Engineer: What surface does the binder cover on this target, an Acinetobacter protein containing a Fic-like C-terminal domain?

Analyst: The start of a helix and nearby loops, a patch rich in positive charge. All structures and outcomes here are computed, not measured.

Engineer: The target sequence is: MILDAILSSTDTAQDSGHATAQAGDHVQRLISAMKQGDYTFAELMQLVGLTHRATFQKNYLNPAIEAGSIQRTIPDKPKSPKQKYRLKR

The starting design, a 93-residue minibinder, is: SYQDELEKFLELLEKAISNEKDPKIKKKLDEIYKNADRPFIEKGQEEEEFYRRIREAVIKTKRLLKEFFRENPQVLYPEDAEAYRELLKLINQ

Computed backbone of the complex, before any changes:
Amino acid sequence: MILDAILSSTDTAQDSGHATAQAGDHVQRLISAMKQGDYTFAELMQLVGLTHRATFQKNYLNPAIEAGSIQRTIPDKPKSPKQKYRLKR
Amino acid sequence: SYQDELEKFLELLEKAISNEKDPKIKKKLDEIYKNADRPFIEKGQEEEEFYRRIREAVIKTKRLLKEFFRENPQVLYPEDAEAYRELLKLINQ
């Protein structure tokens, strides 16, 4: 009862759970649309049908990079105009 | 840097557009947004040309927003006009 109760009782923070689940859903949508190869920022936006740059970065790209699913091709210059993004194995 | 400033303009414009209910105002904001975003969607440019276009986009965005606020001062009146007030602060830097 003790270990089982701990796992089942910790998932009731609905607002936090919703934000985390939405971020996971957005990340999964982005990753599922990607193939192997390098994408520009704009190409990634097109894959998920977004037109607002900051919204895409906050809700899709940054969470995907933080989760380790996507990597930058030029990580030491994150704002480089030559920056591209690829799936991380 | 000019790129950080332009990205902040885009962020604030997105918030303003998302909250704006008047379709005529929203359309004007959409046009300003598209002009500000142009350097980021152009392909094949060299780094020096990219930074020049970013600087030009900052200058043009400030000009267009100054005209926007002159023509539409009422957007600043509501207590919840945070995105507009932040935009006004940014154009005066």

What does Q45L do in the binder?

Analyst: Q45 sits in a loop, with no lasting target contact. The change is predicted to be helpful and is carried forward. Leucine makes no lasting contact either, so the contacts don't explain the gain.

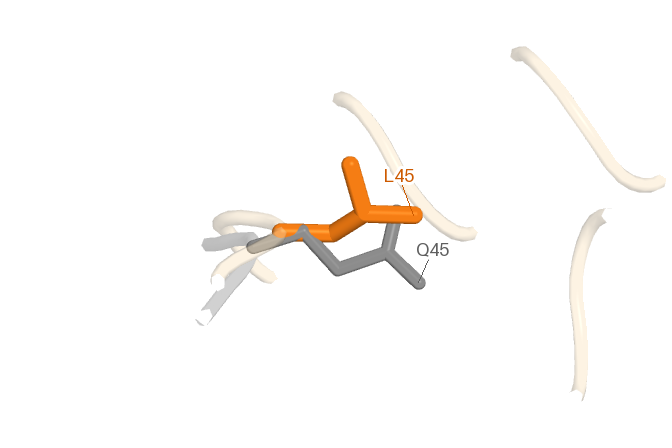
Q45L, with no target residue near enough to draw; close-ups show old side chains in gray, new ones in orange and target residues in blue. These views use one predicted model apiece and draw its polar contacts as dashes; a bond that most other predictions lack is treated as absent in the text.

Engineer: What about F40L? In the binder's second helix, F40 lies against target R53.

Analyst: It is predicted to weaken binding sharply, and the mutant cannot be placed reliably. Leucine probably cannot replace the broad ring supporting the arginine.

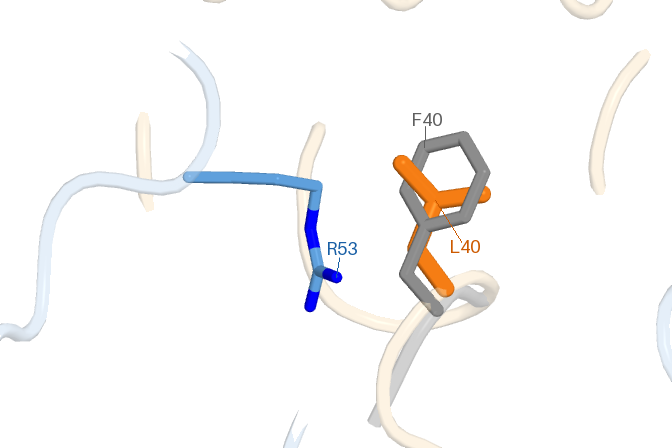
F40L overlaid on the earlier pose, beside target R53.

Engineer: And Q3Y, in the first helix? Q3 hydrogen-bonds to the backbone of target K79.

Analyst: This mutant is predicted to bind more tightly and becomes the best design so far. Y3 rests against K79, whose long hydrocarbon stem may suit a ring. Binder Y51 gains a hydrogen bond to the K79 backbone, and binder E46 a salt bridge to target K82. The binder's bridges from E7 to K79 and from D37 to target R53 disappear, so the benefit may reflect the whole rearrangement.

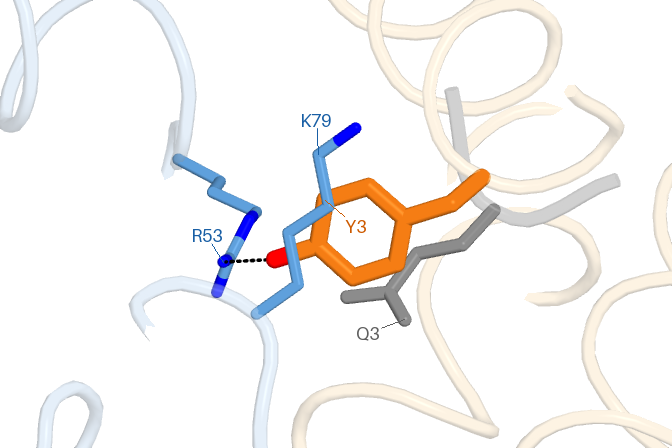
Q3Y with target R53 and K79.

Engineer: In the same helix, E14 touches target H52 and A54, and hydrogen-bonds to T55 and the backbone of R53, A54 and T55. How does E14P fare?

Analyst: Far worse than the best design so far in predicted affinity. Only the H52 contact survives. Glutamate probably caps the exposed backbone NH groups at the start of the target's helix, which proline cannot do.

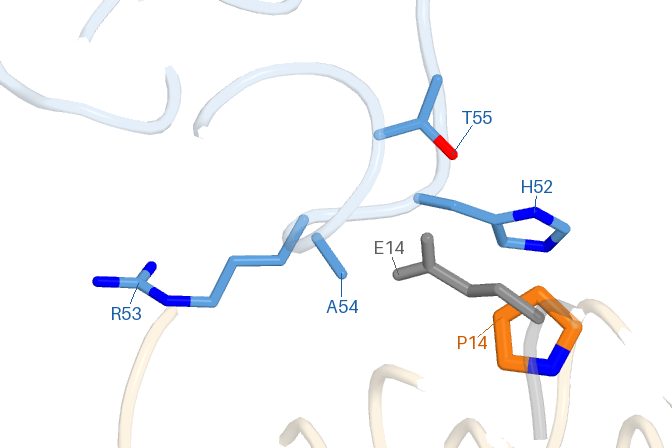
E14P with target H52, R53, A54 and T55.

Engineer: What if E14Q puts an amide at that hydrogen-bonding position?

Analyst: That is expected to reduce affinity greatly. Again only H52 remains in contact. Glutamine has similar reach, suggesting that the site needs the charge and both acceptor oxygens of a carboxylate.

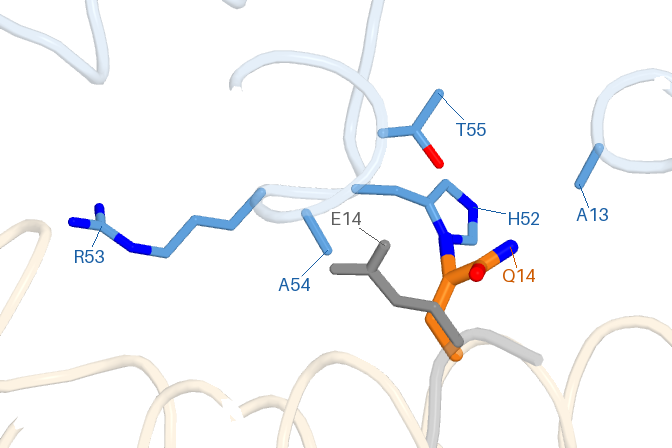
E14Q with target A13 and H52 through T55.

Engineer: How about E14R/Y51R? That changes both the capping glutamate and the third-helix tyrosine bonded to target K79.

Analyst: The pair is predicted to be very harmful, and no dependable pose emerges. Losing the cap could suffice, and added positive charge may be repelled, but the two effects can't be separated.

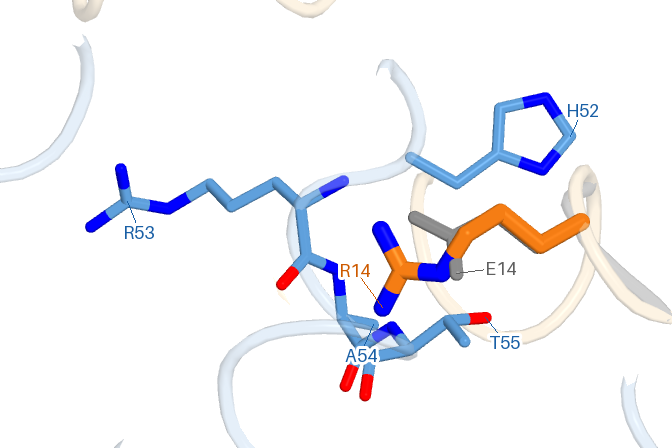
E14R from the double mutant, overlaid on the earlier pose near target H52 through T55.

Engineer: And E7S/E14W? E7 now forms a salt bridge with target R53, while E14 caps the helix.

Analyst: This mutant is predicted to bind much more weakly, and its position is uncertain. Neither new residue offers an acid, a plausible cause, though the cost of E7S alone is unknown.

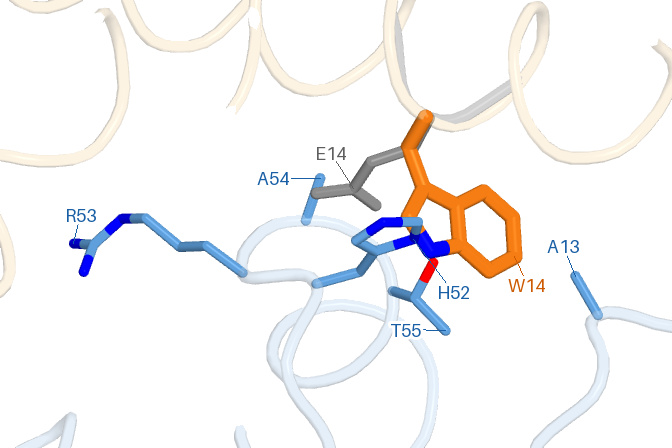
E14W from the double mutant, overlaid on the earlier pose near target A13 and H52 through T55.

Engineer: E11, also in the first helix, leans on target A54. What happens with E11H?

Analyst: Predicted affinity falls steeply. Histidine only grazes A54. Its ring may fit less well than a flexible glutamate, and it gives up a negative charge near a positive patch.

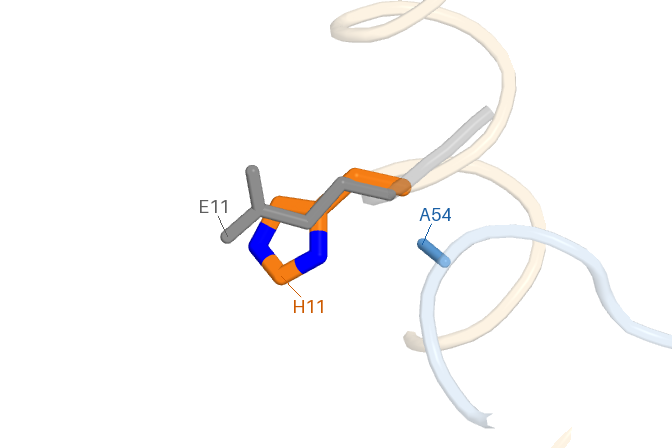
E11H beside target A54.

Engineer: What does Y3E do, where the tyrosine lies along target K79?

Analyst: It is predicted to weaken binding substantially. E3 holds no lasting contact, and binder Y51 loses its bond to K79, although binder E7 regains its bridge to that lysine. The ring's packing seems more useful here than an extra charge.

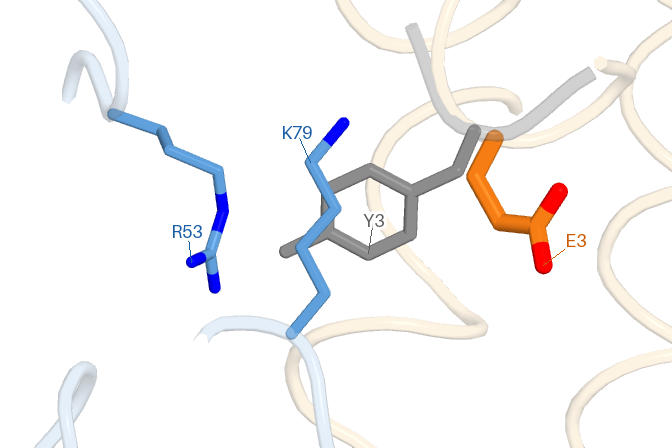
Y3E with target R53 and K79.

Engineer: In the third helix, E47 sits against target P81. What about E47R?

Analyst: A large loss of affinity is expected. Arginine hardly reaches P81, and a restored bridge from binder D37 to target R53 doesn't compensate. The target's lysine-rich loop may repel the new positive charge.

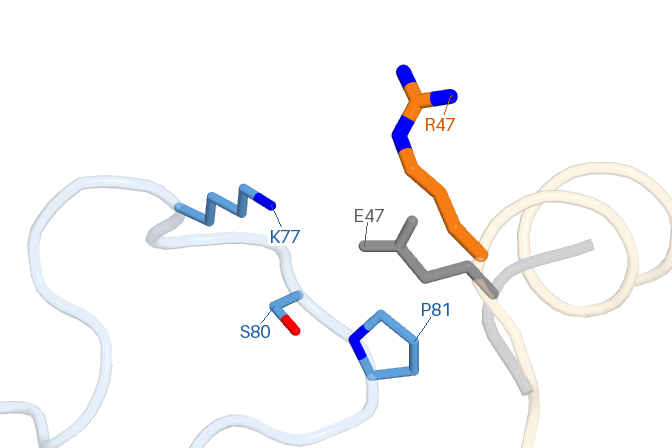
E47R with target K77, S80 and P81.

Engineer: And F40A, at the ring that meets target R53?

Analyst: It is predicted to be very harmful. Alanine keeps no stable target contact, and binder E11 loses its hold on target A54. Together with F40L, this suggests a need for a large, flat side chain.

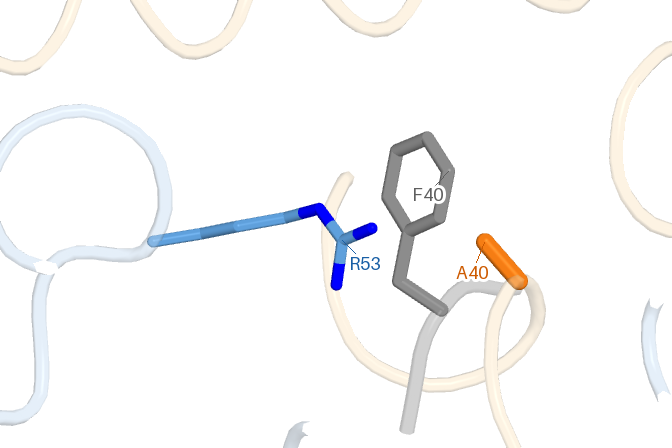
F40A beside target R53.

Engineer: How does Y51W compare, given the tyrosine's hydrogen bond to the target's K79 backbone?

Analyst: It is predicted to be harmless but no improvement, so Y51 stays. Tryptophan only brushes K79, which suggests that the bond is dispensable.

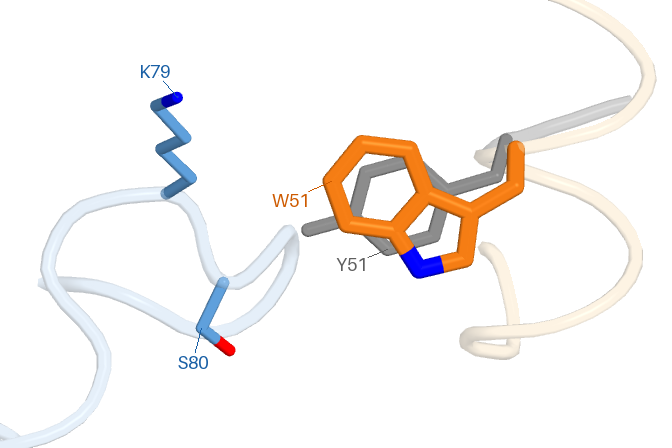
Y51W with target K79 and S80.

Engineer: What about S1D/D37N? S1, at the binder's tip, grazes target K79, and D37, in the second helix, grazes target R53.

Analyst: Together they are expected to enhance affinity, giving a new best design so far. D1 forms a salt bridge with K79, while N37 remains marginal at R53. The bridge is a plausible reason, but neither change is tested alone.

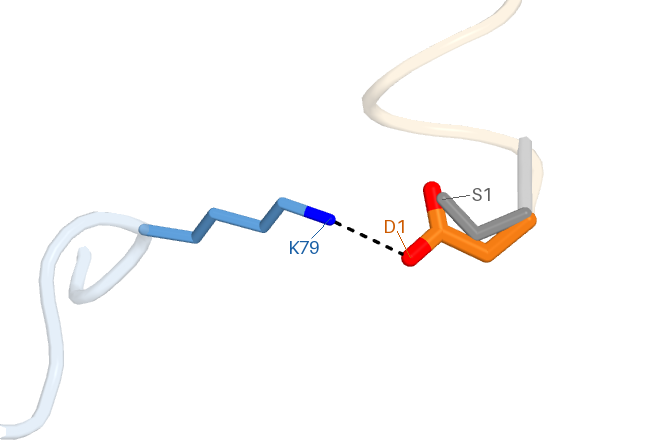
S1D from the double mutant, beside target K79.

Engineer: And Y33F/F40L, both in the second helix? Y33 lies against target H52 and hydrogen-bonds to the backbone of target R53, the residue F40 supports.

Analyst: The mutant is predicted to bind far more weakly and has no trustworthy placement. Phenylalanine lacks the hydrogen-bonding hydroxyl, but F40L was already very damaging alone, so Y33F can't be judged.

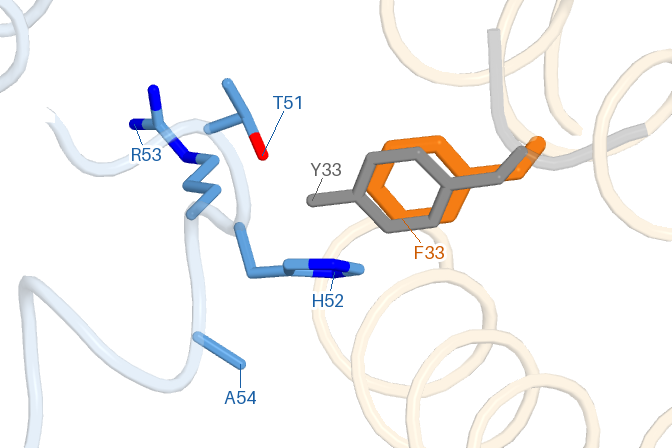
Y33F from the double mutant, overlaid on the earlier pose near target T51 through A54.

Engineer: What does Y33E do to those contacts with H52 and R53?

Analyst: It is predicted to weaken binding severely. Glutamate scarcely meets H52 and loses the backbone bond, while binder E11 slips off target A54. Tyrosine probably supplies both a packing surface and a well-placed donor.

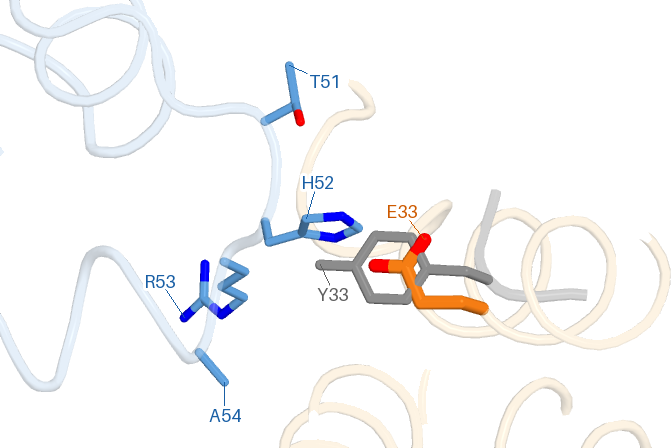
Y33E with target T51 through A54.

Engineer: How about Y51H, at the tyrosine bonded to target K79?

Analyst: Predicted affinity is essentially unchanged, and the change isn't kept. Histidine makes only glancing contact with K79. Like tryptophan, it suggests that other rings are tolerated here.

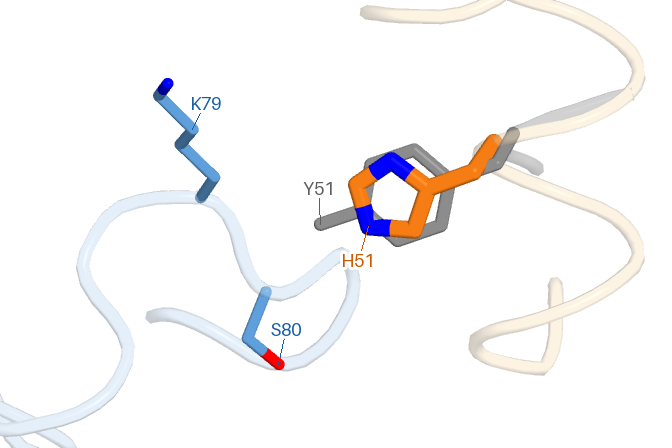
Y51H with target K79 and S80.

Engineer: And E67K? E67 is in the third helix, with no lasting target contact.

Analyst: The reversal is predicted to be harmless, with no gain, so E67 stays. Lysine also stays clear of the target, probably too distant for its charge to matter.

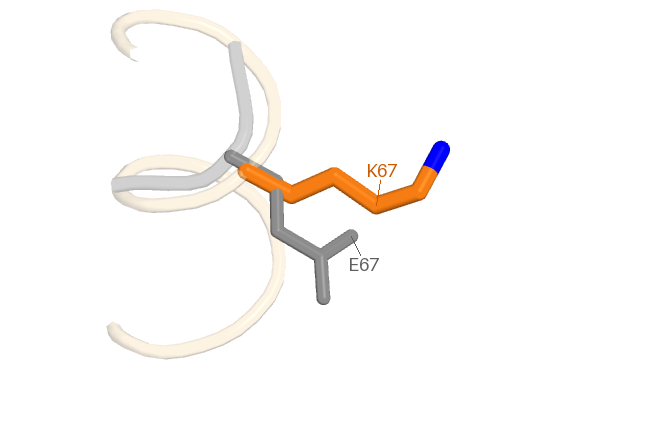
E67K, with no target residue near enough to draw.

Engineer: Which design is best overall?

Analyst: The one carrying S1D/Q3Y/D37N/Q45L. It is predicted to bind much more tightly than the start, with a confidently modelled interface.

Its sequence is: DYYDELEKFLELLEKAISNEKDPKIKKKLDEIYKNANRPFIEKGLEEEEFYRRIREAVIKTKRLLKEFFRENPQVLYPEDAEAYRELLKLINQ

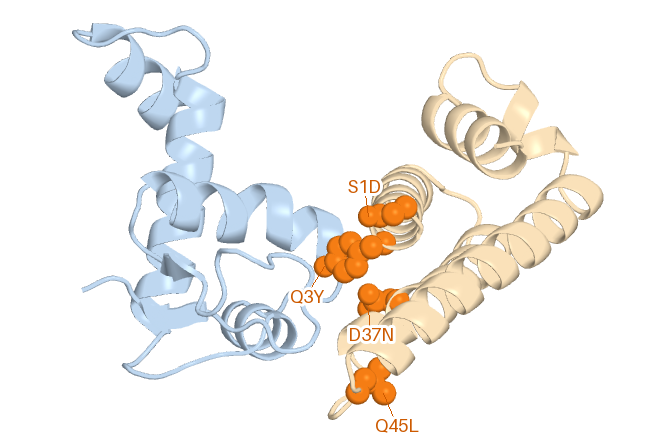
The final complex, with the target pale blue, the binder pale orange and side chains that differ from the start as orange spheres.

Engineer: What does this target want from a binder?

Analyst: At the start of the target's helix, the predictions favor binder E14 as a cap, E11 against A54, and the rings of Y33 and F40 against H52 and R53. In the final model, binder E7 also bridges to R53, while L10 and I17 touch R53 and H52 respectively.

At the target's loop, they favor a tyrosine at binder position 3 along K79 and a glutamate at 47 against P81. Binder F50 also meets P81, D1 and D4 pair with K79, and E46 pairs with K82. Position 51 accepts other rings.

The predictions argue against replacing the carboxylate at 14, shrinking F40, putting histidine at 11 or placing positive charge at 47. Nor is more acid always favored: at 3 and 33, the models strongly prefer tyrosine to glutamate.